Q: The target is hemerythrin from an Actinomycetota bacterium: MDAIVMLKDEHKDLEKLFKQLDKDDLSVIPAICSALTLHITVEEQVFYPEINKRTDVEADDIAEVLQEHHLLKVLVEEIRELTPEDIEYKAKAKVLTELARHHHEEEETELFPEVREELGRKRLQEIGGKMEQFKIDVAKG

The starting minibinder is: MSEDDDDKNDRIVALIRLVFKVFRRVMARSRRKDDKDDDDDKKSKELWEIIRVMAELVLKVIERQ

Co-folded model of the target and the binder:
């Protein structure tokens, strides 16, 4: 499976969790935090390094994505220090999901089309294989 | 010289705009869920907590830059 298809599928899986939070199901918040953390880690450890190595994608576009990743990680860490009884818990989770939604929309509408144009399907399948292996290694770990 | 400062300021402005965009998205999401509600005190408390979270994010953006 190519890397962009994999990432888009993960965005869809995350969106299912976000929709449960939209209905005030706070029990999904730990799953959101865990899934988003793994997703970001795969992007930072495999996807973005491969893009930097193999494409002419603008440095400013990647810097913007990494700043959004930083904010997402800060919110995840803060949520993990709270309990559902804390008034900030729900508020931070809602901000997290909308920031993540915006981040995913930017990737899908701006970054991913450029990457697909430059790399093509075969190279994206190679990167997807590395991303799959990375997830397997983290699960053993 | 001022070109470096202009680039840094442009990034700060873009991040602050991101934070405001996220705020608007959160507020729009809340309205769609409930188009009729007489629990104004609960919505007011939720609004203030969201504003506080957004203000903290703005400060973190400024601090990192």
């Amino acid at each position: 499976m190519d890397a962009i298809v994999m990432l888009k599928d993960e965005h869809k899986d995350l969106e299912k969790l976000f929709k449960q939070l939209d209905k005030d199901d706070l029990s999904v918040i730990p799953a959101i935090c865990s899934a988003l953390t793994l997703h970001i880690t795969v992007e930072e450890q495999v996807f973005y390094p491969e893009i930097n190595k193999r494409t002419d994608v603008e440095a400013d576009d990647i810097a913007e994505v990494l700043q959004e990743h930083h904010l997402l990680k800060v919110l995840v860490e803060e949520i993990r220090e709270l309990t559902p009884e804390d008034i900030e818990y729900k508020a931070k989770a809602k901000v997290l999901t909308e920031l993540a939604r915006h981040h995913h929309e930017e990737e899908e509408t701006e970054l991913f089309p450029e990457v697909r144009e430059e790399l093509g399907r075969k190279r994206l399948q190679e990167i997807g294989g590395k991303m799959e292996q990375f997830k397997i290694d983290v699960a053993k770990g | 010289m001022s070109e470096d400062d202009d680039d840094k300021n442009d990034r700060i402005v873009a991040l602050i705009r991101l934070v405001f965009k996220v705020f608007r998205r959160v507020m729009a999401r809340s309205r769609r869920k409930d188009d009729k509600d007489d629990d104004d005190d609960k919505k007011s408390k939720e609004l203030w907590e969201i504003i506080r979270v957004m203000a903290e994010l703005v400060l973190k953006v400024i601090e990192r830059q």

A: All structures and binding changes discussed here are computed, and none has been confirmed by measurement.

Q: What does the swap R25K, in the binder's first helix, do?

A: Predicted affinity is about the same, so the start remains the working design. Arg25 lies against the target's Glu98, Arg101 and His102 and forms salt bridges with Glu98 and Glu105. Lysine keeps only the packing on Glu98, suggesting that those bridges add little overall.

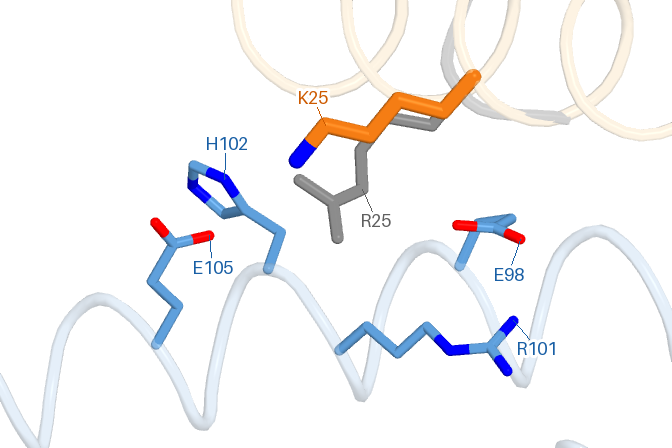
R25K beside target Glu98, Arg101, His102 and Glu105, with the old side chain gray, the new one orange and target residues blue. These views use one predicted model apiece and draw its polar contacts as dashes; a bond that most other predictions lack is treated as absent in the text.

Q: What about R29H in the first helix with K60Y in the second?

A: This design is a poorer predicted binder and is dropped. Arg29 pairs with the target's Asp22 and Glu98, while Lys60 pairs with its Glu78 and touches Val74. The variant cannot be placed reliably. Losing positive charges beside acidic partners may hurt, but either swap could be responsible.

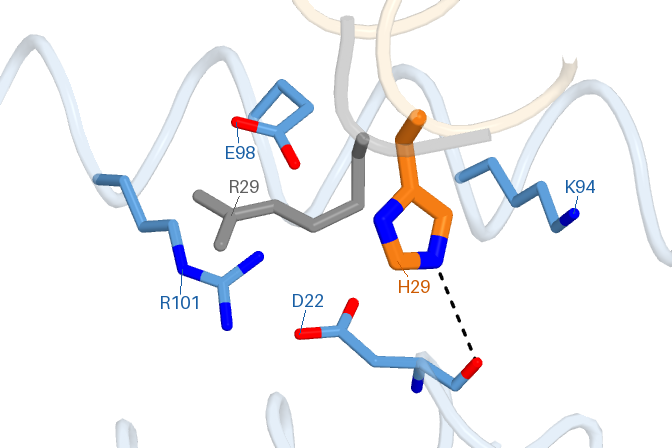
R29H with target Asp22, Lys94, Glu98 and Arg101.

Q: And V53L, in the second helix?

A: Predicted affinity is lower, so valine stays. It nestles against the target's Ala91, Lys92 and Val95. With leucine, the binder's placement becomes uncertain; perhaps the longer side chain does not fit that space.

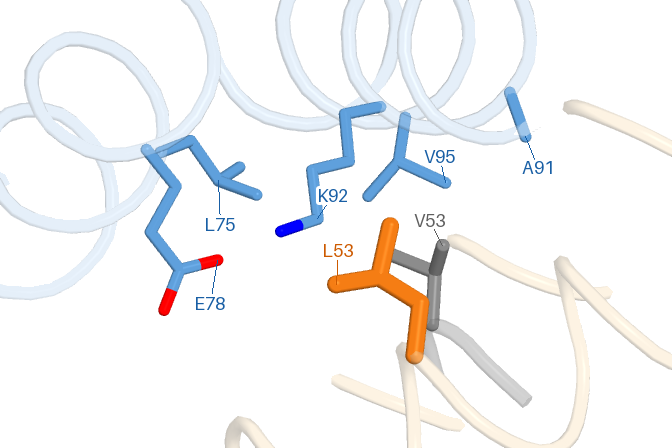
V53L among target Leu75, Glu78, Ala91, Lys92 and Val95.

Q: How do L57E and K60I fare together, further along that helix?

A: They make a far poorer predicted binder and are discarded. Leu57 rests on the target's Leu75, and Lys60 bridges to its Glu78. No dependable arrangement emerges for the variant. The pair plausibly puts a charge on a greasy patch while removing a complementary one, though the effects cannot be separated.

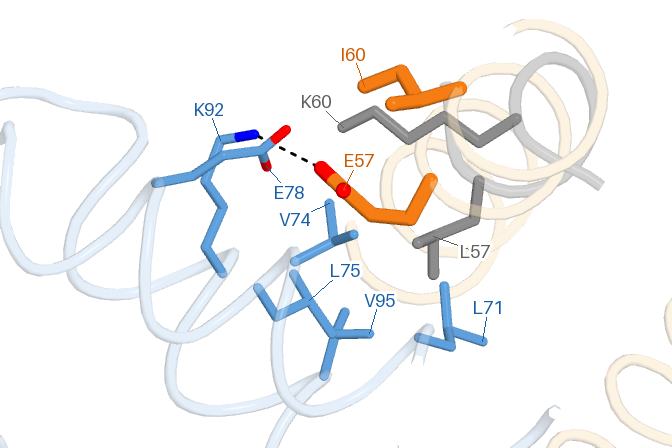
L57E and K60I near target Leu71, Val74, Leu75 and Glu78.

Q: What happens with L15S and L18Q in the first helix?

A: Predicted affinity hardly moves, and the working design stands. Leu15 leans on the target's Gln67, which serine only grazes. Leu18 contacts the target's Glu68, Leu99 and His102, whereas glutamine hydrogen-bonds to Glu64 and His102. The new polar contacts may offset the lost packing.

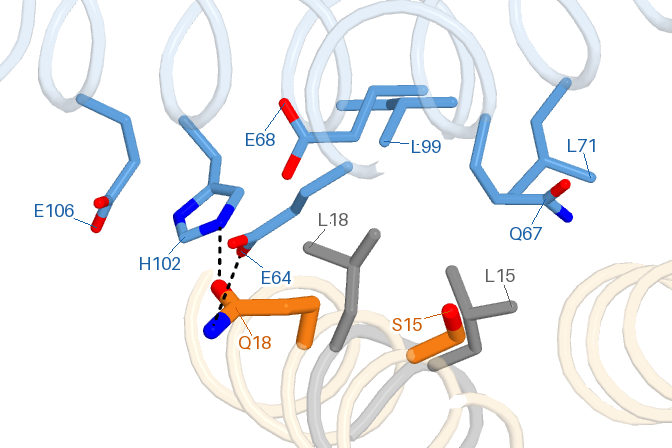
L18Q and L15S near target Glu64, Gln67, Glu68, Leu99 and His102.

Q: What about V22L with R64S, one in each helix?

A: The design is a comparable predicted binder and is not adopted. Leucine touches the target's Glu98 and Leu99 just as valine does. Serine gives up Arg64's packing and hydrogen bond with the target's His70, so that contact looks dispensable, unless leucine compensates.

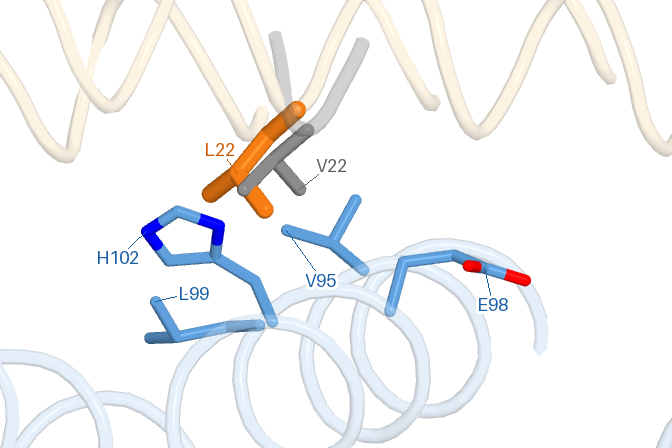
V22L beside target Val95, Glu98, Leu99 and His102.

Q: And R29K with E46N, again one in each helix?

A: Predicted affinity is lower, and neither is kept. Arg29 bridges to the target's Asp22 and Glu98, and Glu46 to its Lys94. The variant's position on the target is unresolved. Lysine preserves the charge but lacks arginine's broad hydrogen-bonding tip, and asparagine is neutral, so either might weaken the pairing.

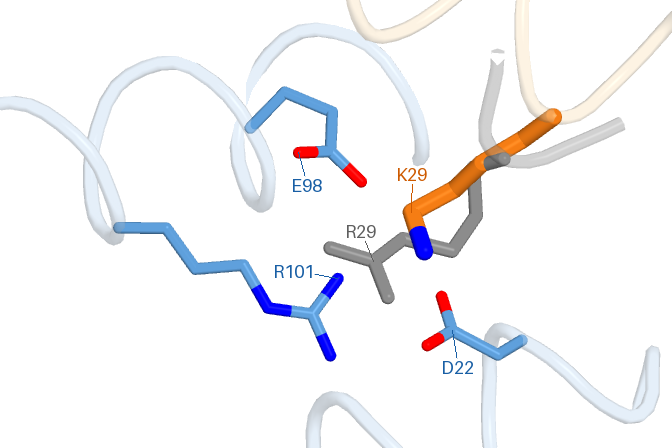
R29K with target Asp22, Glu98 and Arg101.

Q: What does R11M do, early in the first helix?

A: It leaves predicted affinity essentially unchanged, so arginine stays. Arg11 has no consistent partner here, while methionine reaches the target's Ala63 and Gln67. An added contact need not bring a gain.

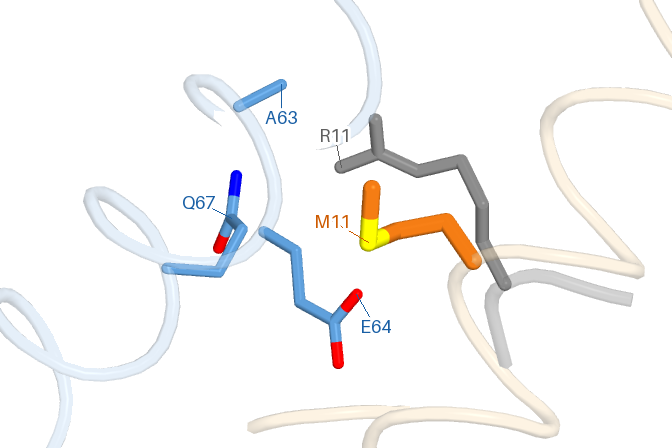
R11M near target Ala63, Glu64 and Gln67.

Q: How about V22Y and V53F together?

A: The result is a much poorer predicted binder, which is set aside. The binder's Val22 sits on the target's Glu98 and Leu99, and Val53 on its Ala91, Lys92 and Val95. With aromatic rings there, no trustworthy complex is found. Crowding is a likely cause, consistent with V53L, but tyrosine's share is unknown.

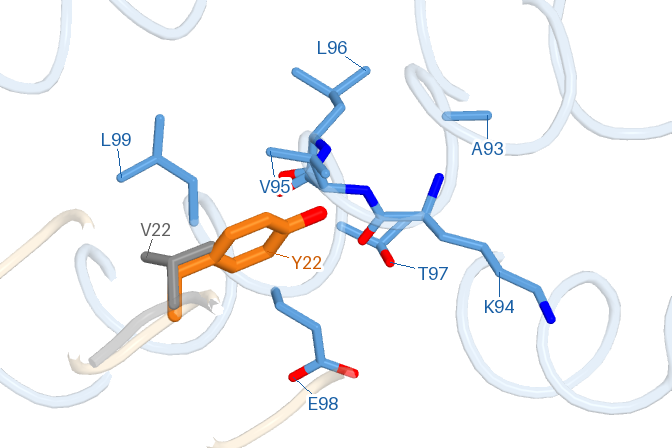
V22Y laid onto the earlier design's pose, near target Lys94, Val95, Glu98 and Leu99.

Q: What about R25D, in the first helix?

A: This is a better predicted binder and becomes the working design. Aspartate gives up arginine's salt bridges to the target's Glu98 and Glu105, but still touches Glu98 and hydrogen-bonds to His102. The binder's Val22 also reaches His102, as its Lys21 loses that contact. The new bond and packing may outweigh having a like charge beside Glu98.

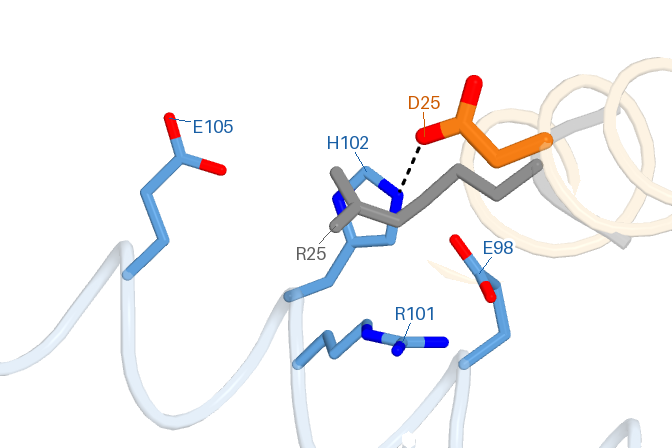
R25D beside target Glu98, Arg101, His102 and Glu105.

Q: What does L18F do in the same helix?

A: Predicted affinity is higher, and the swap joins R25D in the working design. Phenylalanine keeps leucine's contacts with the target's Glu68, Leu99 and His102 and extends to His103 and Glu106. The binder's Val26 also settles against the target's Lys94 and Val95. The broad ring probably covers this partly polar surface more fully.

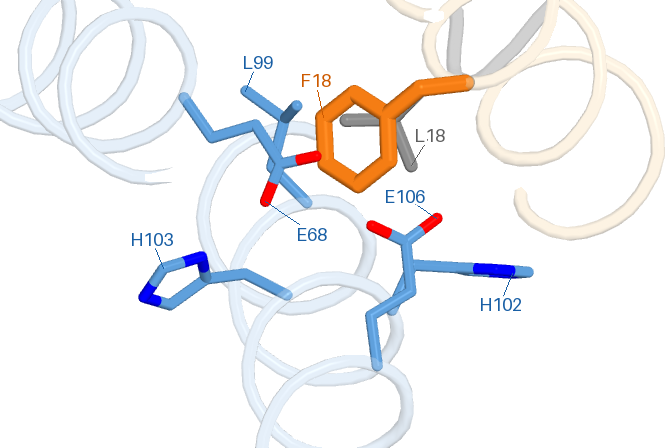
L18F among target Glu68, Leu99, His102, His103 and Glu106.

Q: And S30I, late in the first helix?

A: It gives a poorer predicted binder, so serine stays. Serine just brushes the target's Lys94, whereas isoleucine presses against it. Meanwhile the binder's Val26 loses contact with Lys94 and Val95 on the target, so the extra bulk may displace more useful packing.

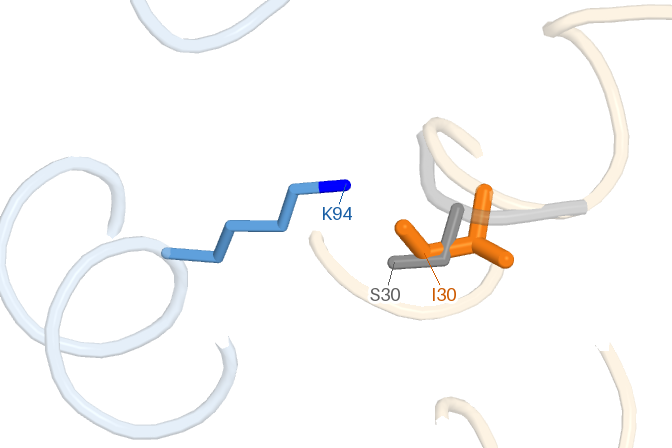
S30I next to target Lys94.

Q: What comes of V26A in the first helix with S44R in the second?

A: Predicted affinity is far lower, and both are dropped. Val26 touches the target's Lys94, Val95 and Glu98, but alanine reaches only Glu98. Position 44 has no lasting contact before or after. The binder's Leu57 also comes away from the target's Leu75. Lost packing is a plausible cause, though S44R may contribute indirectly.

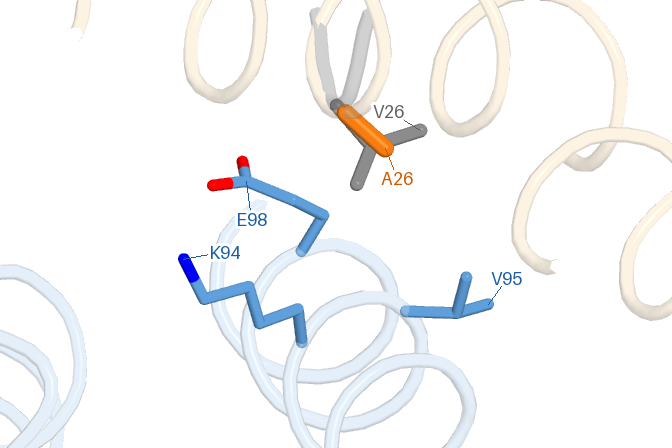
V26A with target Lys94, Val95 and Glu98.

Q: What about K33A, in the binder's loop?

A: The design is a similar predicted binder and is not carried forward. Lys33 bridges to the target's Asp24 and hydrogen-bonds to the backbone of its Asp22, while lying near the like-charged Lys94. Alanine loses all of this, suggesting that these loop interactions are worth little on balance.

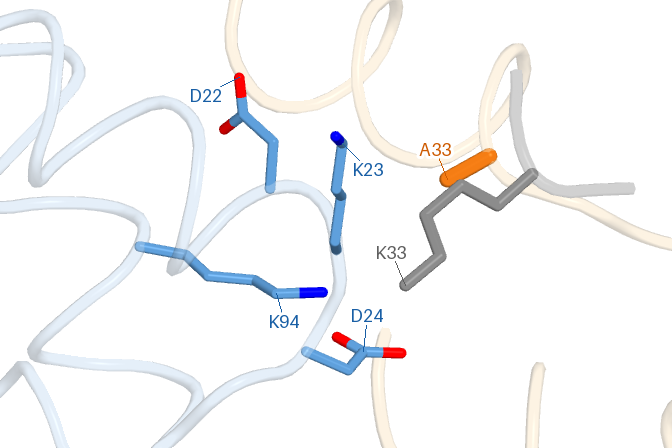
K33A near target Asp22, Lys23, Asp24 and Lys94.

Q: How do A14H and S30T fare, both in the first helix?

A: Together they make a better predicted binder, the new working design. Ala14 scarcely reaches the target's Glu64; histidine lies against it and hydrogen-bonds to Glu68 and Glu106. The binder's Asp7 and Arg11 also gain contacts with the target's Asp60 and Glu64, respectively. Threonine, like serine, only skims the target's Lys94. The contacts point toward histidine, but neither swap is tested alone.

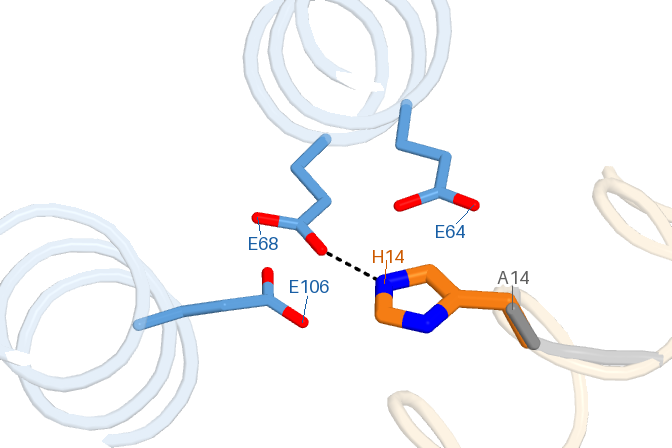
A14H with target Glu64, Glu68 and Glu106.

Q: What does V26A do on its own?

A: Predicted affinity is lower, so valine is retained. Alanine again keeps the target's Glu98 but loses Lys94 and Val95, supporting the idea that valine's bulk matters. The drop is smaller than with S44R included, although the working design also differs.

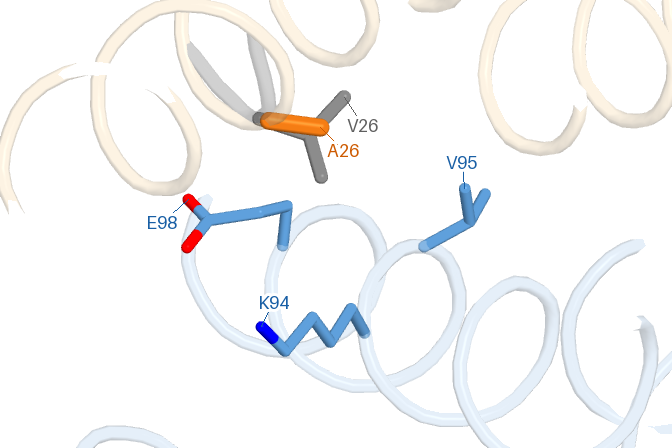
V26A beside target Lys94, Val95 and Glu98.

Q: And K33R, in the loop?

A: Predicted affinity stays about level, and lysine remains. In this working design Lys33 has no persistent partner, while arginine forms a salt bridge with the target's Asp24. As with K33A, that bridge seems to matter little.

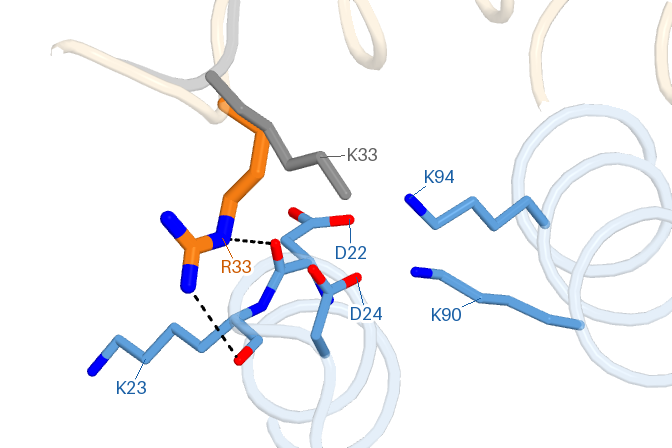
K33R near target Asp22, Asp24, Lys90 and Lys94.

Q: Which design is best overall?

A: The one carrying A14H, L18F, R25D and S30T, a far better predicted binder than the start, with a confidently modelled interface: MSEDDDDKNDRIVHLIRFVFKVFRDVMARTRRKDDKDDDDDKKSKELWEIIRVMAELVLKVIERQ

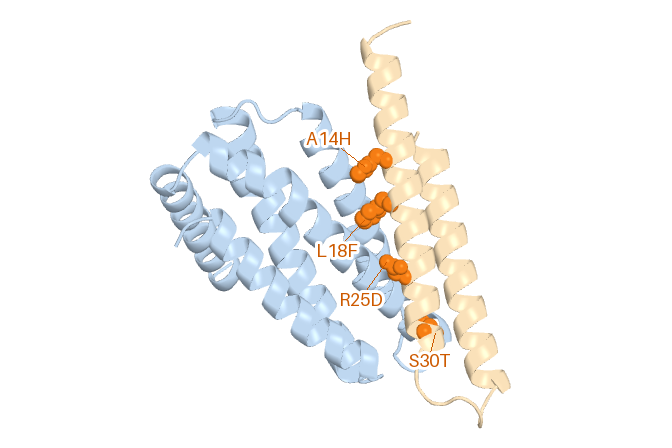
The final complex, with the target pale blue, the binder pale orange and side chains that differ from the start as orange spheres.

Q: What does this target want from a binder?

A: The predictions favor a snug nonpolar core. On the binder, that means an aromatic ring at 18 against the target's Leu99 and His102, and valines at 26 and 53 against its Val95. Valine or leucine appears to suit 22, and Leu57 covers the target's Leu75.

Around that core, they favor aspartate at 25, bonding to the target's His102, and probably histidine at 14, bonding to its Glu68 and Glu106. The binder's Arg29, Glu46 and Lys60 meet opposite charges and seem worth keeping, though they are changed only in paired swaps. Positions 11, 15, 33 and 64 look more tolerant.

The predictions argue against enlarging the binder's Val53, shrinking Val26, putting isoleucine at 30 or combining a charge at 57 with the loss of Lys60. An extra salt bridge or contact is not enough by itself to raise predicted affinity.